# Antibody replacements against a stress-response A/B barrel protein

An aspartate stood out at this site on the stress-response A/B barrel domain-containing protein. It sat in a loop between an arginine and a second aspartate, facing an antibody Fv.

Target: MIRHCVFMRFRDDVPSLDRQSIYRDLQTLCAKLPGALTITSGANVSPEEGMDKGFSEGFILDFADAAARDAYLVHPEHQEIAGRIVASTAGGTDGVFVFDMEV

Starting Fv: VH: QVQLQQSGPRLVRPSQTLSLTCAISGDSISREYRIWSWIRQSPSRGLEWLGRTDWDDSWDNKYAVSVESRITVNPDTSRNQFTLQLNSVTPEDTALYYCARRVYIPSDQTIKFYWGQGTLVTVSS VL: QSALTQPASVSGSPGQSITISCTGTSSDVGDFYGVHWYQQHPDKAPKVLLYEVSQRPSGVSSRFSGSKSGNTASLTISGLQAEDQADYHCQSRTKGKRLVFGGGTKLTVL

Co-folded model of the target and the binder:
């Protein structure tokens, strides 16, 4: 199983409704993809101040395998959503942290 | 065209409250993607951001730590303006005060910056 | 004390390139969030030159460029001109959505 972790540094002009729409659209996309098992989104609630390095919210998506993760990454709807994410972050791609682990 | 028009007193006595108004034309204060700020400038401190208000389903206010015990920024939707109140002023609050609008435009993915004309406020007895 | 540090002054000759630095003094400023740069001529309000590190608004010369590495942002002015003599300010924000300005840099064109 591949656990795909994505966290963002959003700009302060990005309203909560826009952030919610990103997570909602990811959830809708994952419901269409049989290898996308679960998606969880949220904000950092850790008491360890400063250790998130500004990546204060995001999502975790579990895939059945690497092939399912790869199919998601090239999907046109994912590429549209990823473009909206990058346009909403401080510093563009510098404001996106991606970490995949095998679990 | 968006314009920010400042008004308020030019002279305030020590220990009193400094009140400034920023009237907005060509936009609405209660819209998303906007940050409404007060900024001041003095020879000794340079540019200082004082506080902001922004609308995202509710009003969110943030203030600079250096003034947070004395400052209030109030949005007023009925008059389409926002105000600065700074309590218990001293001569060190003498500065050129600016209001500012920052807006993100999603359709072309740009940020626009707008400044008021500035108001020089002197705190003196 | 500003959480963003700029040199107090820099100088250069016409046609040269100069760089102005802006360094965050804490982990929640400088290396986490985008940086804006403002030019300010005497008796004028500041004017944005660059936003989000390197984005140039319409009407700003391509001689102005920006970059960021770690907790330090840089404004570079190539082909220096007499009209570039001004004050330059950087701005960023903290994790808590407070905005901060650097102390400002006076550029002298010799």
């Amino acid at each position: 199983m591949i656990r795909h972790c994505v966290f963002m540094r959003f700009r302060d002009d990005v309203p909560s409704l826009d952030r919610q729409s990103i997570y909602r659209d990811l959830q809708t996309l994952c419901a269409k993809l049989p290898g996308a098992l679960t998606i969880t989104s949220g904000a950092n609630v850790s008491p360890e101040e400063g250790m998130d390095k500004g990546f204060s919210e995001g999502f975790i998506l579990d895939f059945a395998d690497a092939a399912a993760r790869d199919a998601y990454l090239v999907h046109p709807e994912h590429q549209e959503i990823a473009g909206r994410i990058v346009a909403s972050t401080a510093g563009g791609t510098d404001g996106v942290f991606v970490f995949d682990m095998e679990v | 065209q968006v314009q920010l028009q400042q008004s308020g007193p030019r002279l305030v006595r020590p220990s009193q409250t400094l009140s400034l108004t920023c009237a907005i034309s060509g936009d609405s204060i209660s819209r998303e993607y906007r940050i409404w700020s007060w900024i001041r400038q003095s020879p000794s401190r340079g540019l200082e951001w004082l506080g902001r208000t922004d609308w995202d389903d509710s009003w969110d206010n943030k203030y600079a730590v250096s003034v947070e015990s004395r400052i209030t920024v109030n949005p007023d939707t009925s008059r389409n303006q926002f105000t600065l109140q700074l309590n218990s002023v001293t001569p060190e609050d003498t500065a050129l005060y600016y209001c500012a609008r920052r807006v993100y435009i999603p359709s072309d993915q740009t940020i626009k910056f707008y400044w008021g004309q500035g108001t020089l406020v002197t705190v003196s007895s | 004390q500003s959480a963003l540090t700029q040199p107090a002054s820099v100088s250069g000759s016409p046609g040269q390139s100069i760089t102005i630095s802006c360094t965050g003094t804490s982990s929640d400023v400088g290396d986490f969030y985008g940086v804006h740069w403002y030019q300010q001529h005497p008796d004028k309000a500041p004017k944005v030159l660059l936003y989000e590190v390197s984005q140039r608004p319409s009407g700003v010369s391509s001689r102005f460029s920006g970059s960021k590495s770690g907790n330090t942002a840089s404004l570079t002015i190539s082909g220096l001109q007499a009209e570039d003599q001004a004050d330059y300010h950087c701005q960023s924000r903290t994790k808590g959505k407070r905005l901060v300005f650097g102390g400002g840099t006076k550029l002298t064109v010799l």

All structures and binding outcomes here were computed, and none was measured. Antibody residues are marked heavy or light and numbered sequentially along each chain; unmarked residues belong to the target.

## Trial 1: light K97F

Once light K97F was introduced into the starting Fv, the predicted interaction weakened. Light Lys97 in CDR-L3 had no steady target contact, and the variant could not be placed reliably, so the contacts did not explain the loss. The start remained the working design.

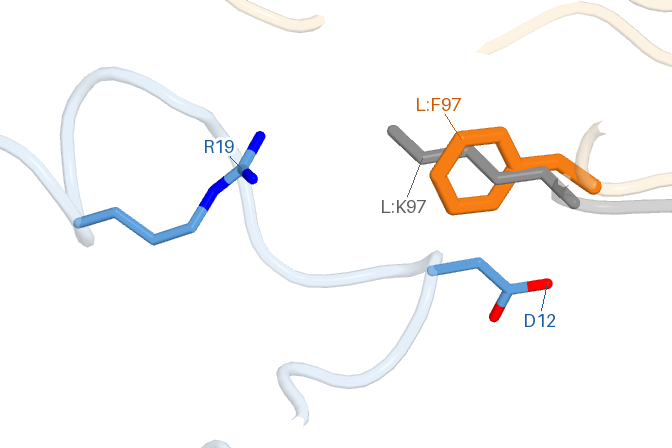
Light K97F near target Asp12 and Arg19, with the old side chain gray, the new one orange and target residues blue. These views use one predicted model apiece and draw its polar contacts as dashes; the text counts only contacts that most of the models share.

## Trial 2: heavy Q109L + light F32Q

Adding heavy Q109L + light F32Q was expected to make binding much weaker. Heavy Gln109 in CDR-H3 had rested against Ala87, while light Phe32 in CDR-L1 had hydrogen-bonded to Arg9 through its backbone. Glutamine could in principle keep that bond, but the new pose was uncertain, and neither replacement could be blamed alone. Both were dropped.

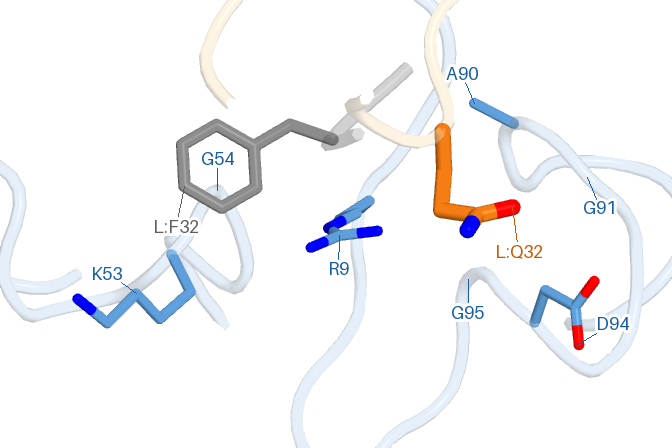
Light F32Q with target residues including Arg9, Lys53, Gly54 and Ala90.

## Trial 3: heavy D56L + light Y33H

Heavy D56L + light Y33H was predicted to weaken binding. Heavy Asp56 in CDR-H2 had touched Pro15 and hydrogen-bonded to the backbone and side chain of Ser16. Light Tyr33 in CDR-L1 had leaned on Ala90. Leucine's side chain cannot hydrogen-bond and histidine offers a smaller ring, so either might have hurt, though no dependable pose emerged. Neither was kept.

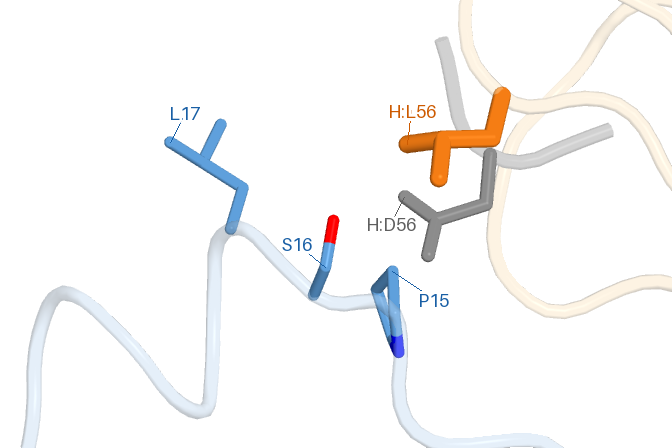
Heavy D56L laid onto the earlier design's pose, beside target Pro15, Ser16 and Leu17.

## Trial 4: heavy Y33N

Judged against the working design, heavy Y33N diminished predicted binding. The tyrosine, in CDR-H1, had lain against Pro15 and Asp18 and hydrogen-bonded to the latter. Asparagine was probably too short to do both jobs, although its placement was unresolved. The tyrosine stayed.

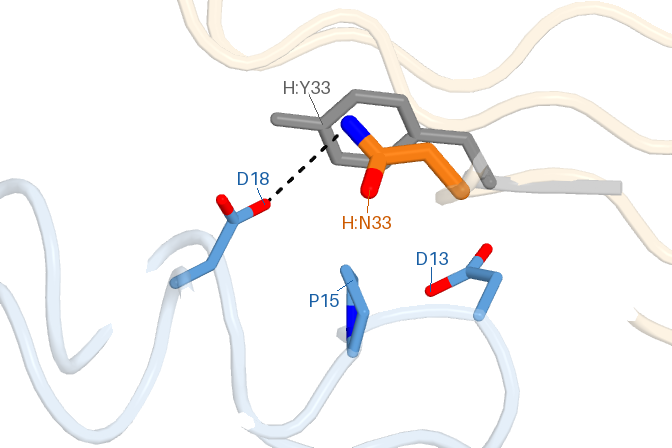
Heavy Y33N with target Asp13, Pro15 and Asp18.

## Trial 5: heavy Y104A

When heavy Y104A was modeled, the complex was destabilized. Heavy Tyr104 in CDR-H3 had packed against Arg11 and Asp13. The variant gave no trustworthy pose, but a methyl group presumably could not cover the surface that the ring had. The replacement was discarded.

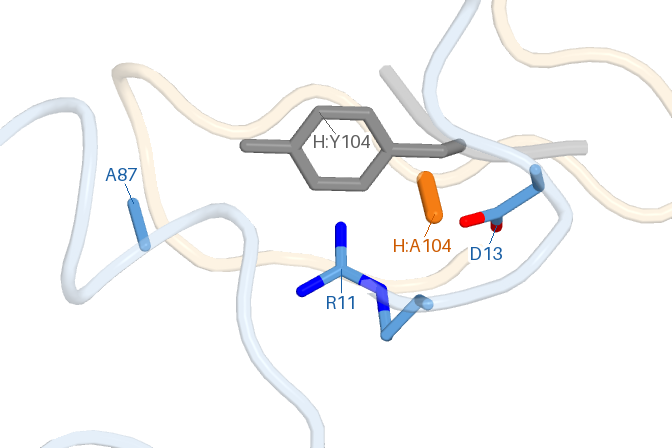
Heavy Y104A with target Arg11, Asp13 and Ala87.

## Trial 6: heavy Y33N + heavy Y104L

Heavy Y33N + heavy Y104L was computed to be detrimental to binding relative to the working design. It removed both rings from the stretch between Arg11 and Asp18, and the new contacts could not be established. Because heavy Y33N had already hurt alone, this trial said little about the leucine. The pair was set aside.

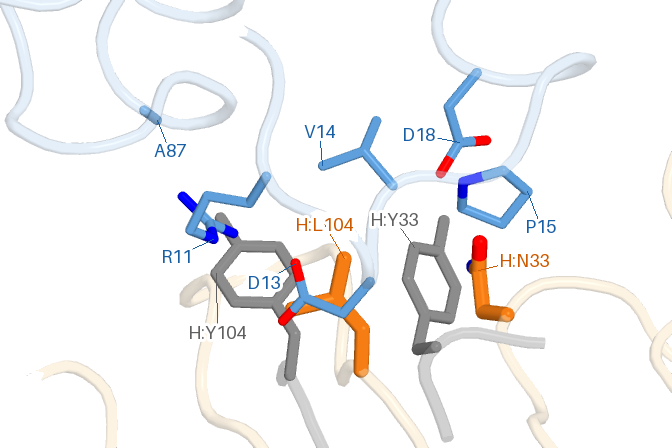
Heavy Y104L + heavy Y33N with target residues including Arg11, Asp13, Pro15 and Asp18.

## Trial 7: light D31V

With light D31V in place, the predicted interaction strengthened. Light Asp31 in CDR-L1 had only grazed Arg9, and valine made no steady contact, so the benefit may have been indirect. Heavy Arg52 gained a hydrogen bond to the Asp12 backbone, and heavy Tyr104 gained one to the Ala87 backbone. Heavy Arg102 lost both an unfavorable approach to Arg11 and its salt bridge with Asp13, while heavy Tyr33 stopped packing against Asp18. Light D31V entered the working design.

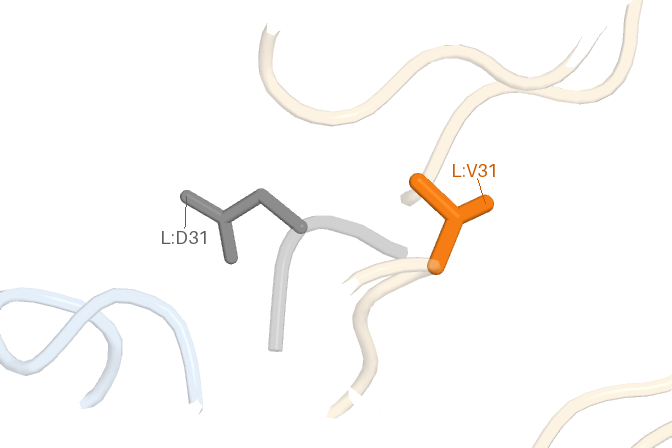
Light D31V, with the old binder laid onto the new pose and no target residue close enough to draw.

## Trial 8: light S27N

Adding light S27N was expected to make binding weaker. Light Ser27 in CDR-L1 had sat against Glu49, a contact that asparagine did not hold. The backbone hydrogen bonds gained in trial 7 disappeared, and heavy Arg102 switched its salt bridge from Asp12 to Asp13, again approaching the like-charged Arg11. These changes apparently outweighed renewed contact between light Tyr33 and Ala90. The serine was retained.

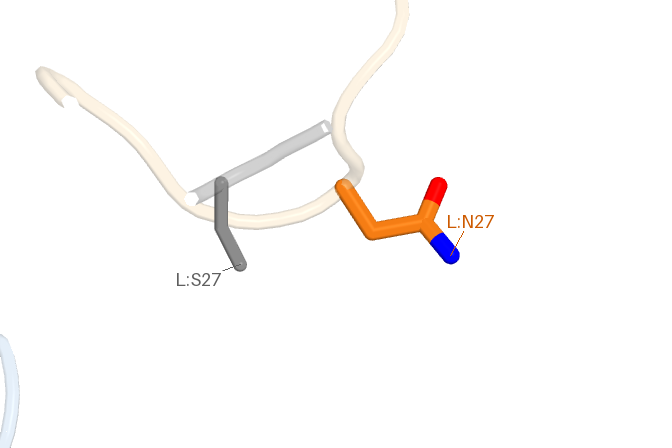
Light S27N, with the old binder laid onto the new pose and no target residue within drawing range.

## Trial 9: heavy Q109E

Heavy Q109E was predicted to leave binding about unchanged. Glutamine and glutamate both merely brushed Ala87, suggesting a peripheral position that tolerated charge. Heavy Arg102 gained a salt bridge with Asp13, while light Glu52 lost its hydrogen bond to the Gly91 backbone. The replacement was not adopted.

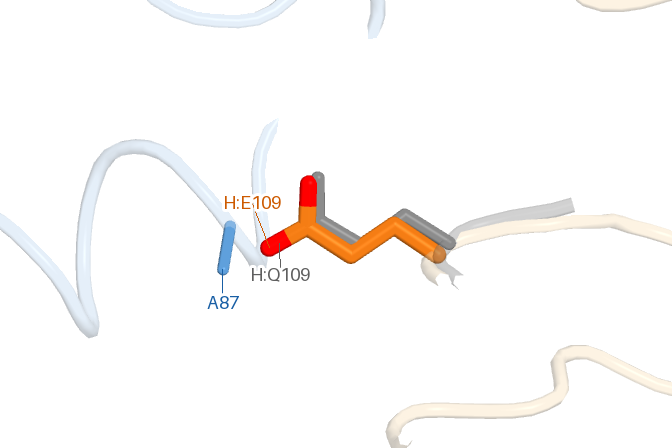
Heavy Q109E beside target Ala87.

## Trial 10: heavy E32Y

Compared with the working design, heavy E32Y improved predicted binding. This CDR-H1 position packed against Pro15 before and after. Aromatic faces pair well with proline rings, so tyrosine plausibly made the better partner, even though heavy Ile35 lost contact with Asp12. Heavy E32Y was carried forward alongside light D31V.

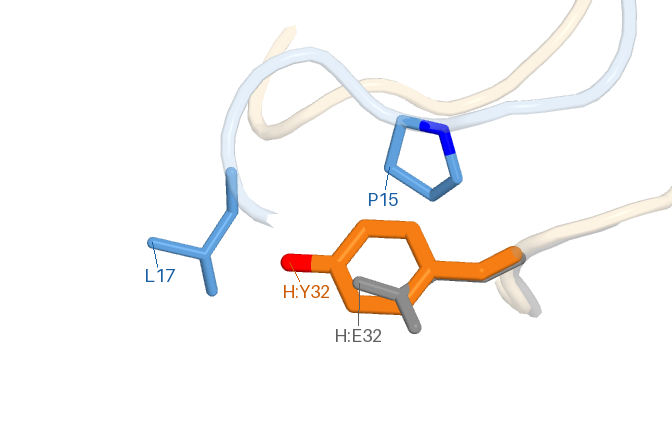
Heavy E32Y with target Pro15 and Leu17.

## Trial 11: light L99D

When light L99D was modeled, the complex was greatly destabilized. Light Leu99 in CDR-L3 had lightly touched Asp12, whereas aspartate found no steady partner, perhaps because the carboxylates repelled each other. Heavy Arg52 lost its bond to the Asp12 backbone, heavy Tyr104 left Asp13, and light Phe32 stopped packing against Arg9. The leucine stayed.

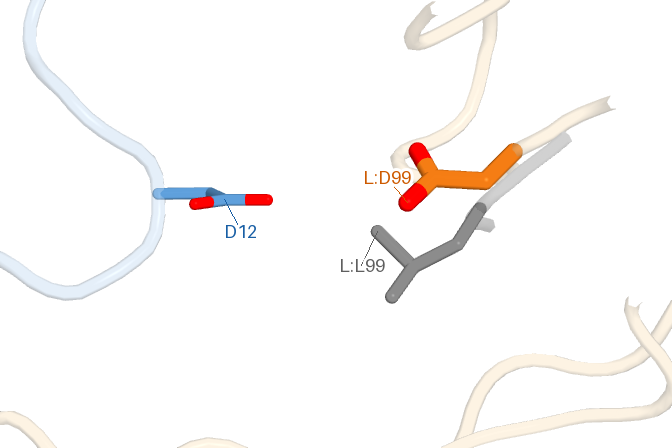
Light L99D beside target Asp12.

## Trial 12: heavy R52W + light S27L

Heavy R52W + light S27L was computed to be highly detrimental to binding. Heavy Arg52 in CDR-H2 had held Asp12 through packing, a salt bridge and a bond to its backbone. Tryptophan kept none of these, although light Arg93 picked up a salt bridge there. Light position 27 skimmed Glu49 and Gly50 with either side chain. The lost arginine thus seemed the likelier cause, but it was not tested alone. Both replacements were dropped.

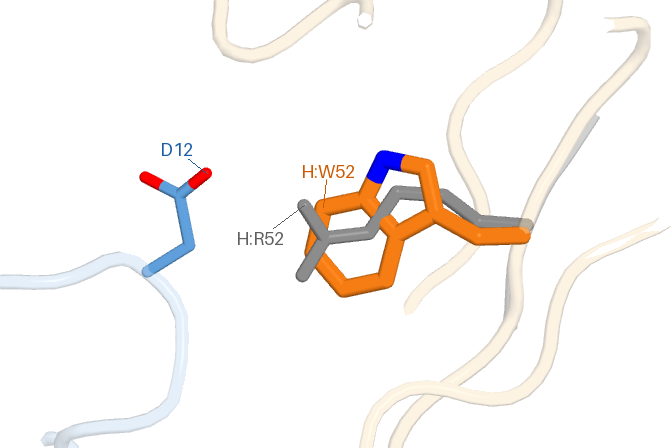
Heavy R52W beside target Asp12.

## Trial 13: heavy R102N + light Y33L

Once heavy R102N + light Y33L was introduced, the predicted interaction weakened sharply. Heavy Arg102 in CDR-H3 had formed a salt bridge with Asp12, and the shorter, neutral asparagine made no lasting contact. Light Tyr33 had rested on Gly54, whereas leucine met Arg9. Losing the charge, the ring or both could have been responsible. Neither replacement was kept.

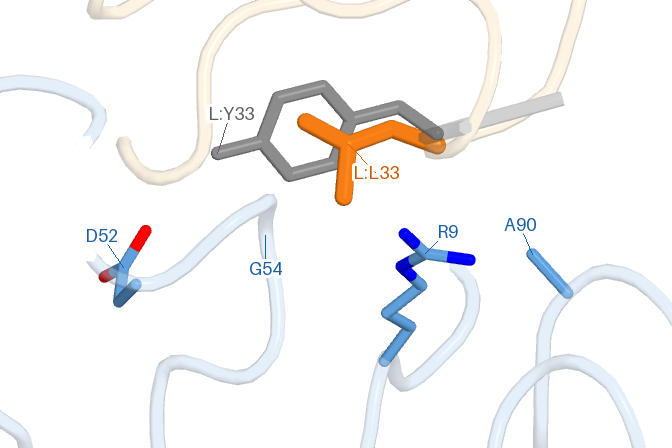
Light Y33L with target Arg9, Asp52, Gly54 and Ala90.

## Trial 14: heavy Y104F

Adding heavy Y104F was expected to make little difference to binding. Phenylalanine preserved the packing against Arg11 and Asp13 but gave up the hydrogen bond to the Ala87 backbone. Meanwhile, heavy Ile35 and heavy Gln109 settled against Asp12 and Ala87, respectively. Taken with the alanine variant, this suggested that the ring mattered more than its hydroxyl. The working design kept tyrosine.

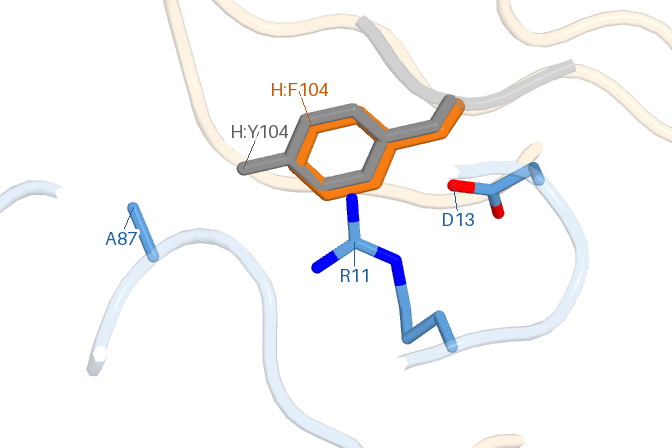
Heavy Y104F with target Arg11, Asp13 and Ala87.

## Trial 15: heavy D54L + light G34I

Heavy D54L + light G34I was predicted to strengthen binding. Heavy Asp54 in CDR-H2 had no steady contact, while leucine just reached Asp12 and Asp13. In CDR-L1, light Ile34 packed against Ala90, which glycine had scarcely touched. Removing a negative charge near the acidic loop and adding nonpolar contact were both plausible benefits, but they could not be separated.

The pose also shifted. Heavy Tyr33 gained contact with Val14, light Val31 with Lys53, and light Tyr33 with Arg9. Heavy Arg52 and heavy Arg102 lost their salt bridges to Asp12, and the former also lost its backbone bond. Both replacements were kept.

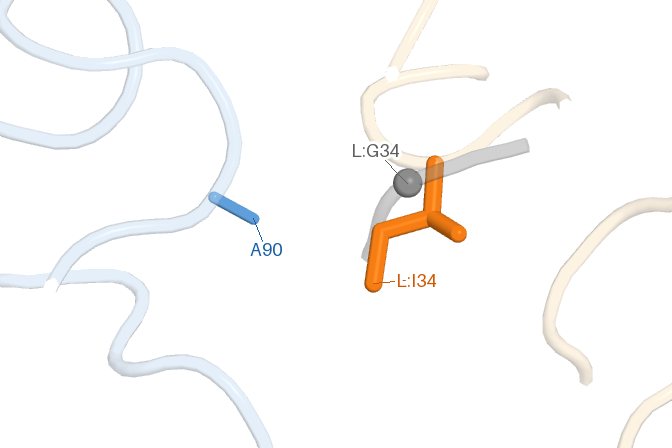
Light G34I beside target Ala90.

## The resulting design

The best design combined heavy E32Y + heavy D54L + light D31V + light G34I. It had a confidently modeled interface and was predicted to bind far better than the start.

Final Fv: VH: QVQLQQSGPRLVRPSQTLSLTCAISGDSISRYYRIWSWIRQSPSRGLEWLGRTLWDDSWDNKYAVSVESRITVNPDTSRNQFTLQLNSVTPEDTALYYCARRVYIPSDQTIKFYWGQGTLVTVSS VL: QSALTQPASVSGSPGQSITISCTGTSSDVGVFYIVHWYQQHPDKAPKVLLYEVSQRPSGVSSRFSGSKSGNTASLTISGLQAEDQADYHCQSRTKGKRLVFGGGTKLTVL

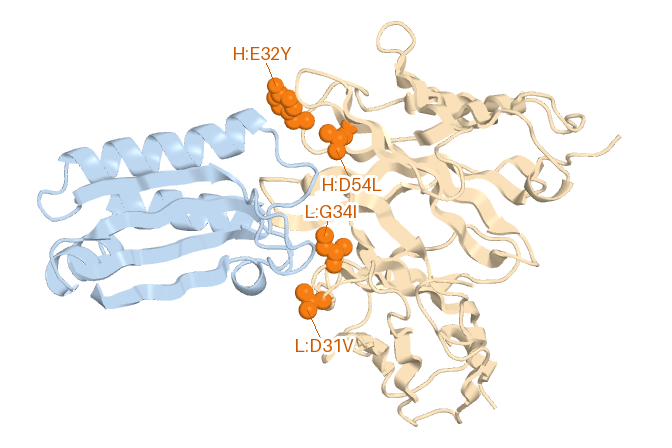
The whole final complex, with the target pale blue, the binder pale orange and side chains that differ from the start as orange spheres.

## What this target wanted

The predictions favored aromatic side chains along the loop from Arg11 to Pro15. Heavy Tyr32 and heavy Tyr33 covered the proline, with the latter also bonding to Asp18, and either tyrosine or phenylalanine served at heavy position 104 against Arg11. Heavy Asp56 supplied a short hydrogen-bond acceptor for Ser16. Light Val31, light Tyr33 and light Ile34 added packing across Lys53, Arg9, Gly54 and Ala90, while light Glu52 bonded to the Gly91 backbone and light Lys95 paired with Glu49.

Around Asp12, the predictions favored positive charge, though the partner depended on the pose. In the final model, light Arg93 made the salt bridge and light Lys97 packed alongside. The changes to avoid appeared to be adding an acid beside Asp12, stripping away nearby basic residues, and trading the rings at heavy positions 33 and 104 for small side chains.